User: The target is toxin Y4kP from Terasakiella.

Target sequence: MQIIWLSSAQNDLRLIRDYIFTENPQAAKKVALRLLDKTKMLADMPEMGRSGRVNGTKELVFQDIPFIVVYQLTTEHIEVLRILHTSQKWPDEF

Starting binder: QEEEEEEDDDAWVRRLLRERGLVPGHSPEFSPKLEALGAQNAAFFRYPALRGKDSPEARRAKREAREEYERARELYERLRRAQ

Co-folded model of the target and the binder:
């Protein structure tokens, strides 16, 4: 089953690279590759994600990095839609 | 070792996708809720990248990112409550 990264997810990945670079320059590419490699698992296990917060989507969760991959399963393809940070709260909620 | 200084960000992402056997595609129109969530997320990522910078340009950019985040968050919450 083919995995398609939509332009929205590609843009999210680029922003995440820059985000990680400010905290740990050596990790930026490593985390990006980990996100890519995890989505490759969907080819064999398309239903491994949880039901997403947006109808019709699924969310692939990581145990050790603060990101969620939002994807959609169609009859022919898996479409990666977005990559979210697990913390959706701006700093005013500490 | 050293990234290619002339490679733009889009080329970088597409190269990584090709190396992993992943296919790039074009985003269709998303639902309003997904669009709002994406905008919120993008603004969230932009702010920490400006941390520690204090030029007038950086201060303006921080303010703009915060405003984008809050607008998108408000829209997402409105759409979530409506259905």
């Amino acid at each position: 089953m083919q995995i398609i990264w939509l332009s929205s997810a590609q843009n999210d990945l680029r922003l995440i690279r820059d985000y990680i670079f400010t905290e740990n320059p050596q990790a930026a590419k490593k985390v990006a590759l980990r996100l890519l490699d995890k989505t490759k698992m969907l080819a064999d296990m398309p239903e491994m994600g949880r039901s997403g917060r947006v109808n019709g989507t699924k969310e692939l969760v990581f145990q050790d990095i603060p990101f969620i991959v939002v994807y959609q399963l169609t009859t022919e393809h898996i479409e990666v839609l977005r990559i979210l940070h697990t913390s959706q709260k701006w700093p005013d909620e500490f | 070792q050293e990234e290619e200084e002339e490679e733009d960000d889009d080329a970088w992402v597409r190269r990584l996708l090709r190396e992993r056997g992943l296919v790039p595609g074009h985003s269709p129109e998303f639902s309003p809720k997904l669009e709002a969530l994406g905008a919120q997320n993008a603004a969230f990522f932009r702010y920490p990248a400006l941390r520690g910078k204090d030029s007038p340009e950086a201060r303006r950019a921080k303010r703009e990112a915060r405003e984008e985040y809050e607008r998108a968050r408000e829209l997402y919450e409105r759409l979530r409550r409506a259905q």

Model: Every structure and outcome here is a computed prediction, with no experimental confirmation.

User: What does F30L/F45L do to the binder?

Model: The modelled interface improves, making this mutant the incumbent. In helix 2, L45 keeps the hydrophobic patch around target L15, I16 and Y19 but loses F67. Loop residue L30 trades target L6, S8 and L81 for R82. Neither aromatic ring seems necessary, though the swaps cannot be credited separately.

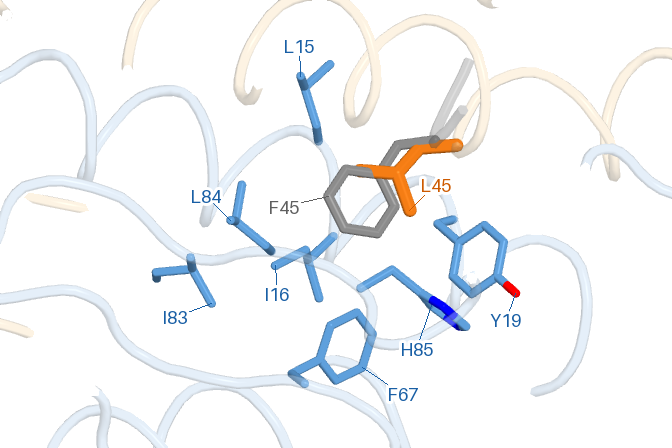
F45L, old side chain gray and new orange, with target residues including L15, I16, Y19 and F67 in blue. Only one of the repeated predictions is pictured each time, with dashes for its possible hydrogen bonds; only those that persist from model to model count as bonds in the text.

User: What about V13A/R20N in helix 1?

Model: Expected affinity is about unchanged, so the incumbent stays. A13 still touches target Q10 and R14. N20 gives up the salt bridge to target D37 but adds a hydrogen bond to K40, which may compensate.

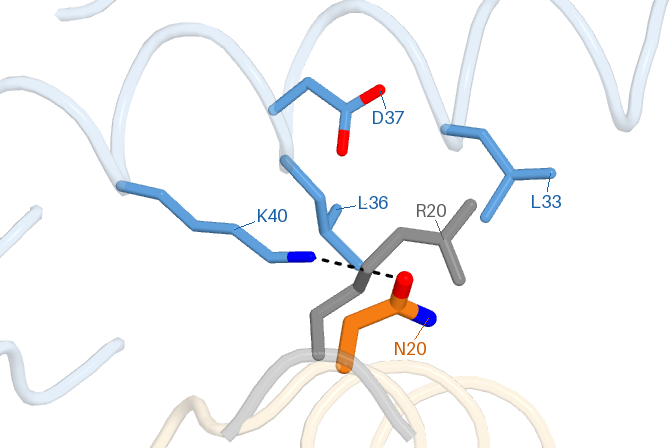
R20N beside target L33, L36, D37 and K40.

User: And D9A/P48M?

Model: This pair is expected to enhance affinity and is carried forward. A9 loses a salt bridge to target R17, yet rests against that residue and removes a negative charge near target D18. In helix 2, M48 spans target Y19 and P91, whereas proline touched Y19 and T22. Reduced repulsion and longer nonpolar reach could both help.

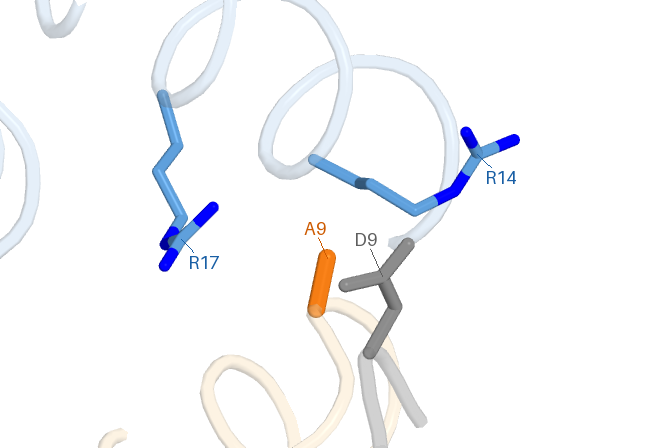
D9A beside target R14 and R17.

User: How does K33W/L45M/A49M fare?

Model: The modelled interface deteriorates. Along helix 2, W33 meets target V54 as lysine did, and M49 adds target Y19. However, M45 loses target H85, and binder M48 leaves target P91. Three neighbouring methionines may crowd this patch.

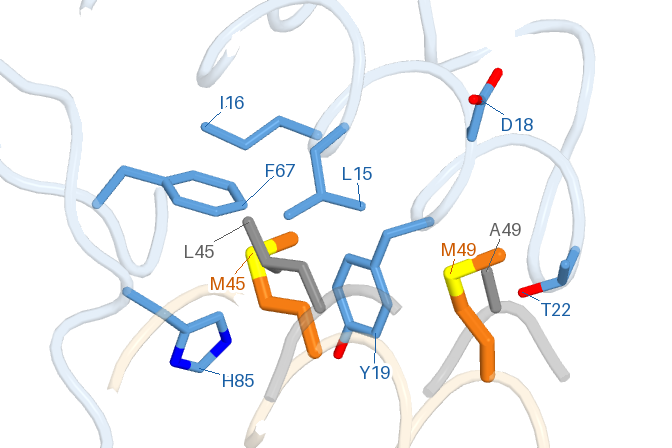
L45M/A49M with target residues including L15, D18, Y19 and H85.

User: What happens with S27L/L37I?

Model: The modelled interface holds level, and neither swap is kept. Loop residue L27 replaces hydrogen bonds to target S7 and S8 with packing, perhaps an even trade. I37 preserves leucine's contacts with target R53 and L84.

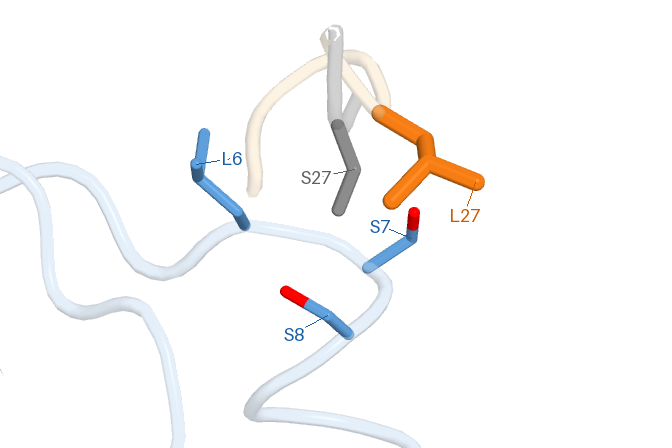
S27L near target L6, S7 and S8.

User: And G25N/S31L/F44L?

Model: These are expected to reduce affinity sharply. N25 maintains the strand's backbone bonds to target W5 and S7, while L31 only grazes the target. L44 loses target H85, and binder M48 shifts from target P91 to H85. That rearrangement or the loss of glycine's flexibility might matter, but the contacts do not explain so large a drop.

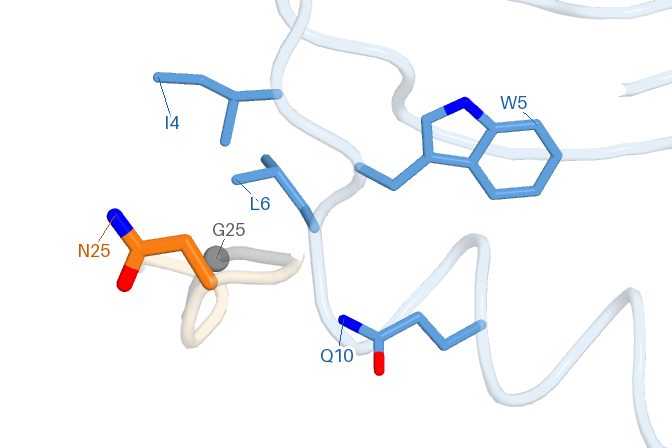
G25N alongside target I4, W5, L6 and Q10.

User: What does R46Y/R66P do?

Model: The modelled interface deteriorates greatly. Y46 gains target Y19, but P66 abandons arginine's packing against target W90 and its salt bridge to E93. Binder S27 also loses hydrogen bonds. Proline lacks a backbone hydrogen-bond donor and may additionally disturb helix 3.

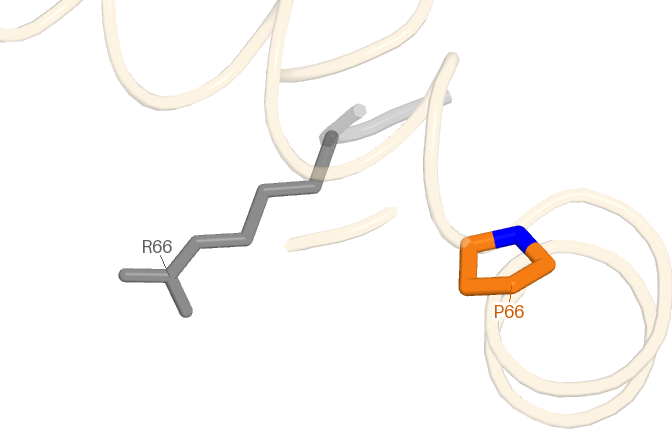
R66P, with the old binder laid onto the new pose and no target residue near enough to draw.

User: How about R20L/R46I/Y76K?

Model: This mutant is expected to reduce affinity. I46 settles against target L15, and K76 loses a faint contact. L20 drops the salt bridge to target D37 and packing against L33 and K40. R20N lost that bridge without apparent cost, but leucine cannot offer asparagine's replacement hydrogen bond, which may matter.

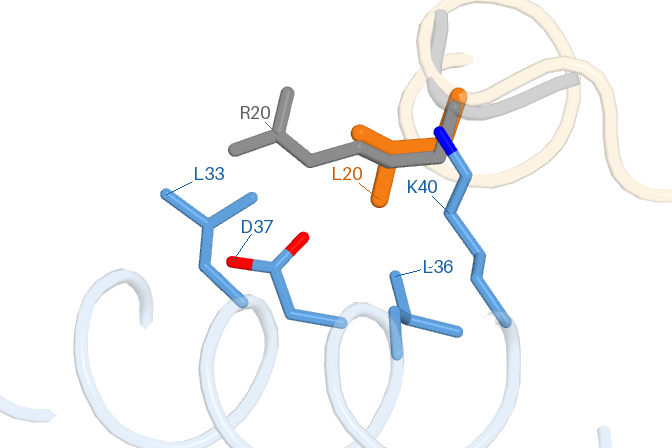
R20L facing target L33, L36, D37 and K40.

User: And L17F/P28S?

Model: Predicted affinity hardly moves, leaving the incumbent in place. F17 in helix 1 contacts target W5, Q10 and L36 just as leucine did, and loop residue S28 stays on target L6. The larger ring finds no new partner.

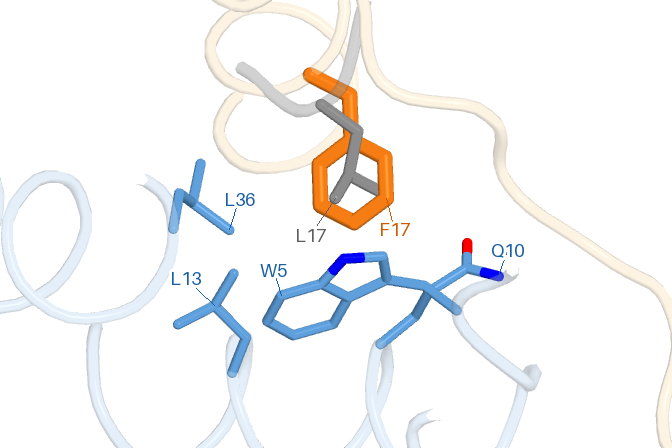
L17F among target W5, Q10, L13 and L36.

User: What comes of Y47R/R51Y/Y76F?

Model: The modelled interface is about as good as the incumbent's, which stays. R47 lies against target W90 and P91 as tyrosine did, suggesting its long side chain can replace a ring there. Y51 has no stable partner, and F76 merely brushes target V54.

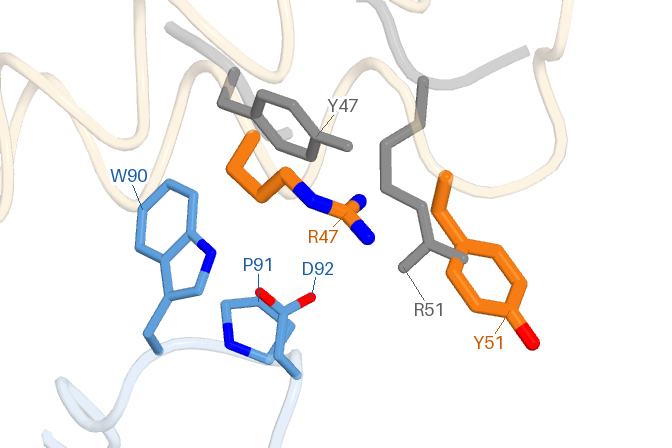
Y47R/R51Y with target W90, P91 and D92.

User: And D10L/A49R/G52R?

Model: The modelled interface improves, giving a new incumbent. L10 exchanges a salt bridge with target R14 for packing against Q10. R49 reaches target Y19 as well as D18, and R52 pairs with target E23 where glycine made no lasting contact. Positive charge plausibly suits this acidic stretch, although no swap is isolated.

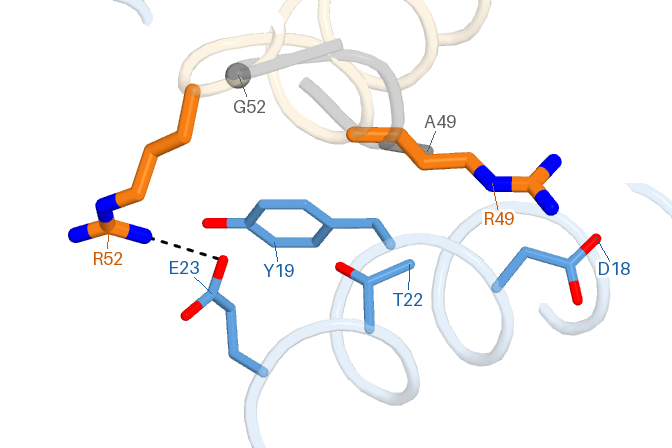
A49R/G52R near target D18, Y19, T22 and E23.

User: What about L22P/F44I?

Model: A large reduction in affinity is expected. Binder L22, just before the strand, nestled among target I3, W5, L36 and K40; proline holds none of them. I44 trades target H85 for P91, and the binder shifts position. Vacating the hydrophobic site is a likely contributor.

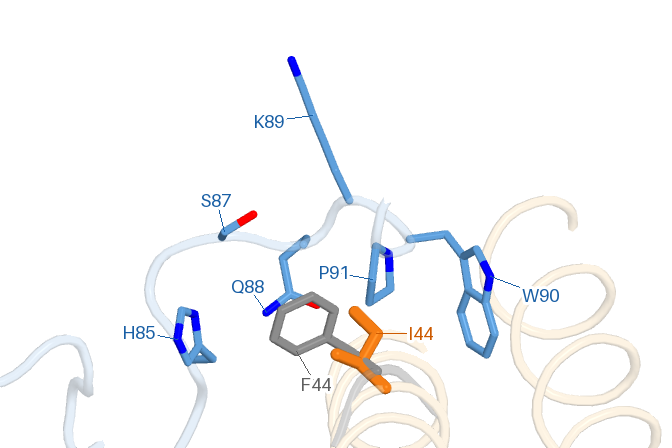
F44I with target residues including H85, Q88, W90 and P91.

User: How does V13K/L17M/V23I compare?

Model: The modelled interface deteriorates severely. K13 loses valine's packing against target L13 and R14, and M17 retains only target W5. I23 keeps its strand pairing but leaves target I4. Lysine may be unwelcome beside the target's positive R14, though all three swaps shed contacts.

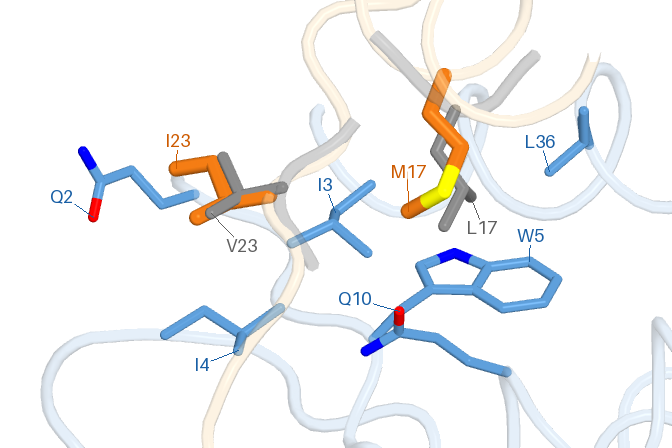
V23I/L17M with target residues including I3, I4, W5 and L36.

User: And L34R/N41T in helix 2?

Model: This pair is expected to reduce affinity greatly. R34 gains a hydrogen bond to target Q72 but loses the backbone bond to R82. T41 still bonds to target H85, but exchanges I83 for Q88, which binder Q40 releases. The new polar contacts apparently cannot replace the original network.

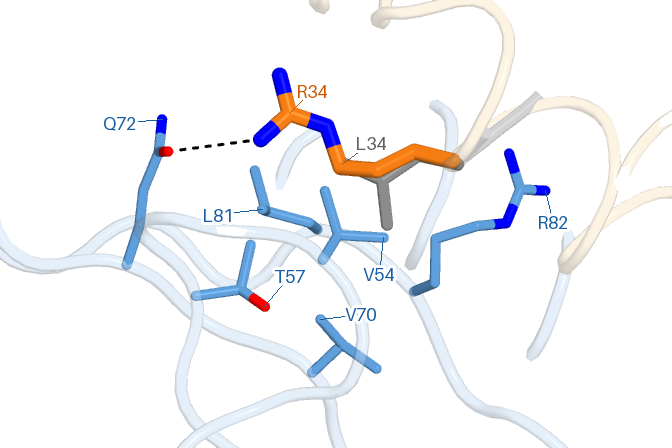
L34R amid target residues including V54, Q72, L81 and R82.

User: What does L10I/Y47F change?

Model: Expected affinity stays much the same, so the incumbent remains. I10 touches target R14 as well as Q10. F47 keeps target W90 and P91 while losing the hydrogen bond to D92, suggesting that the hydroxyl is dispensable.

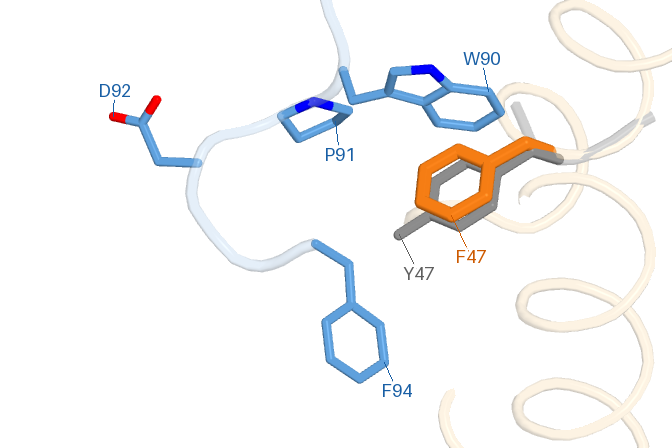
Y47F beside target W90, P91, D92 and F94.

User: And L16Q/R51Y?

Model: Here the modelled interface deteriorates. Q16 puts a polar amide against target L33 and L36, and Y51 trades a salt bridge with target E23 for contact with P91. R51Y appeared in a neutral mutant before that bridge existed, so either swap could be responsible now.

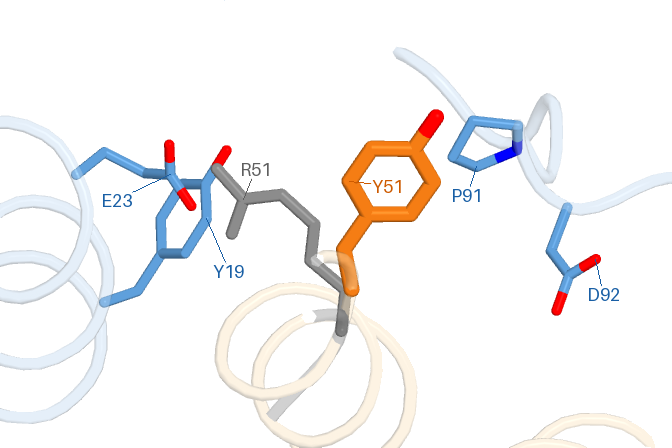
R51Y near target Y19, E23, P91 and D92.

User: How about L16F/E35D/F44M?

Model: Together they are expected to reduce affinity steeply. F16 adds target A32 and L36, but the shorter D35 loses the salt bridge to target R82. M44 leaves target Q88 and W90, and binder Q40 and Y69 also lose their bonds to Q88. Loosening the hold on this target loop may outweigh the added packing.

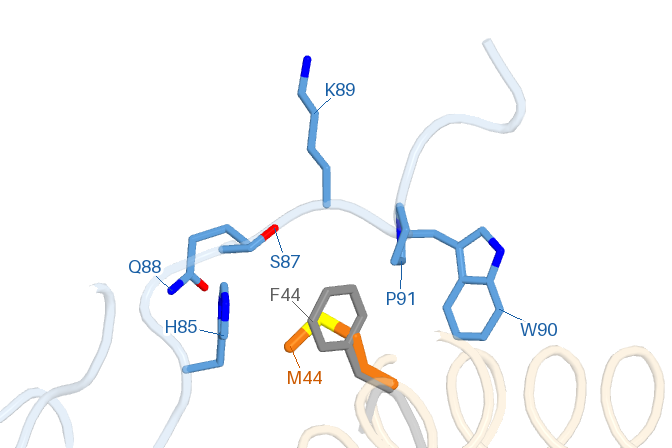
F44M with target residues including H85, S87, Q88 and W90.

User: And L10I/V13K?

Model: The modelled interface deteriorates sharply. I10 loses steady contact, and K13 again leaves target L13 and R14. Since L10I was tolerated alongside Y47F, V13K is the likelier cause. Alanine was tolerated there too, which points to lysine's charge or length.

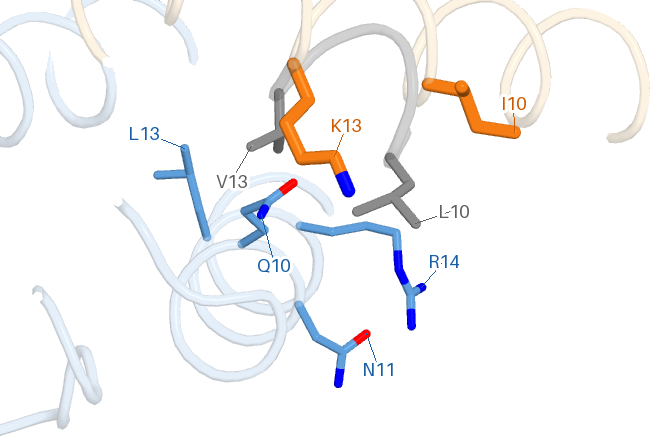
V13K/L10I beside target Q10, N11, L13 and R14.

User: Which design is best overall?

Model: The incumbent carrying D9A/D10L/F30L/F45L/P48M/A49R/G52R, whose modelled interface is confidently predicted and far better than the starting one.

Its sequence: QEEEEEEDALAWVRRLLRERGLVPGHSPELSPKLEALGAQNAAFLRYMRLRRKDSPEARRAKREAREEYERARELYERLRRAQ

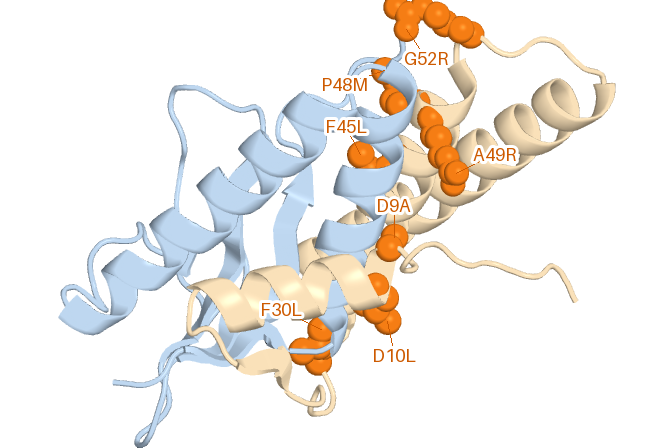
The final complex, target pale blue and binder pale orange, with side chains that differ from the start as orange spheres.

User: What does this target want from a binder?

Model: The predictions favor a strand, through binder V23 and G25, paired with the backbone of target I3, W5 and S7. Beside it, they favor hydrophobic side chains at binder 17 and 22 against target W5 and L36, and a small nonpolar one at binder 13.

In helix 2, they favor L45 and M48 around target Y19, N41 bonding to the target backbone, and F44 against target H85, Q88 and W90. Every mutant replacing F44 fares far worse, though always with other swaps. Preferred charges include binder arginines near target D18 and E23, glutamate at binder 35 for target R82, and neutral residues at binder 9 and 10.

Binder positions 27, 28, 37 and 47 appear tolerant. With the caution that swaps came in groups, the predictions argue against lysine at binder 13, arginine at 34, and proline at 22 or 66.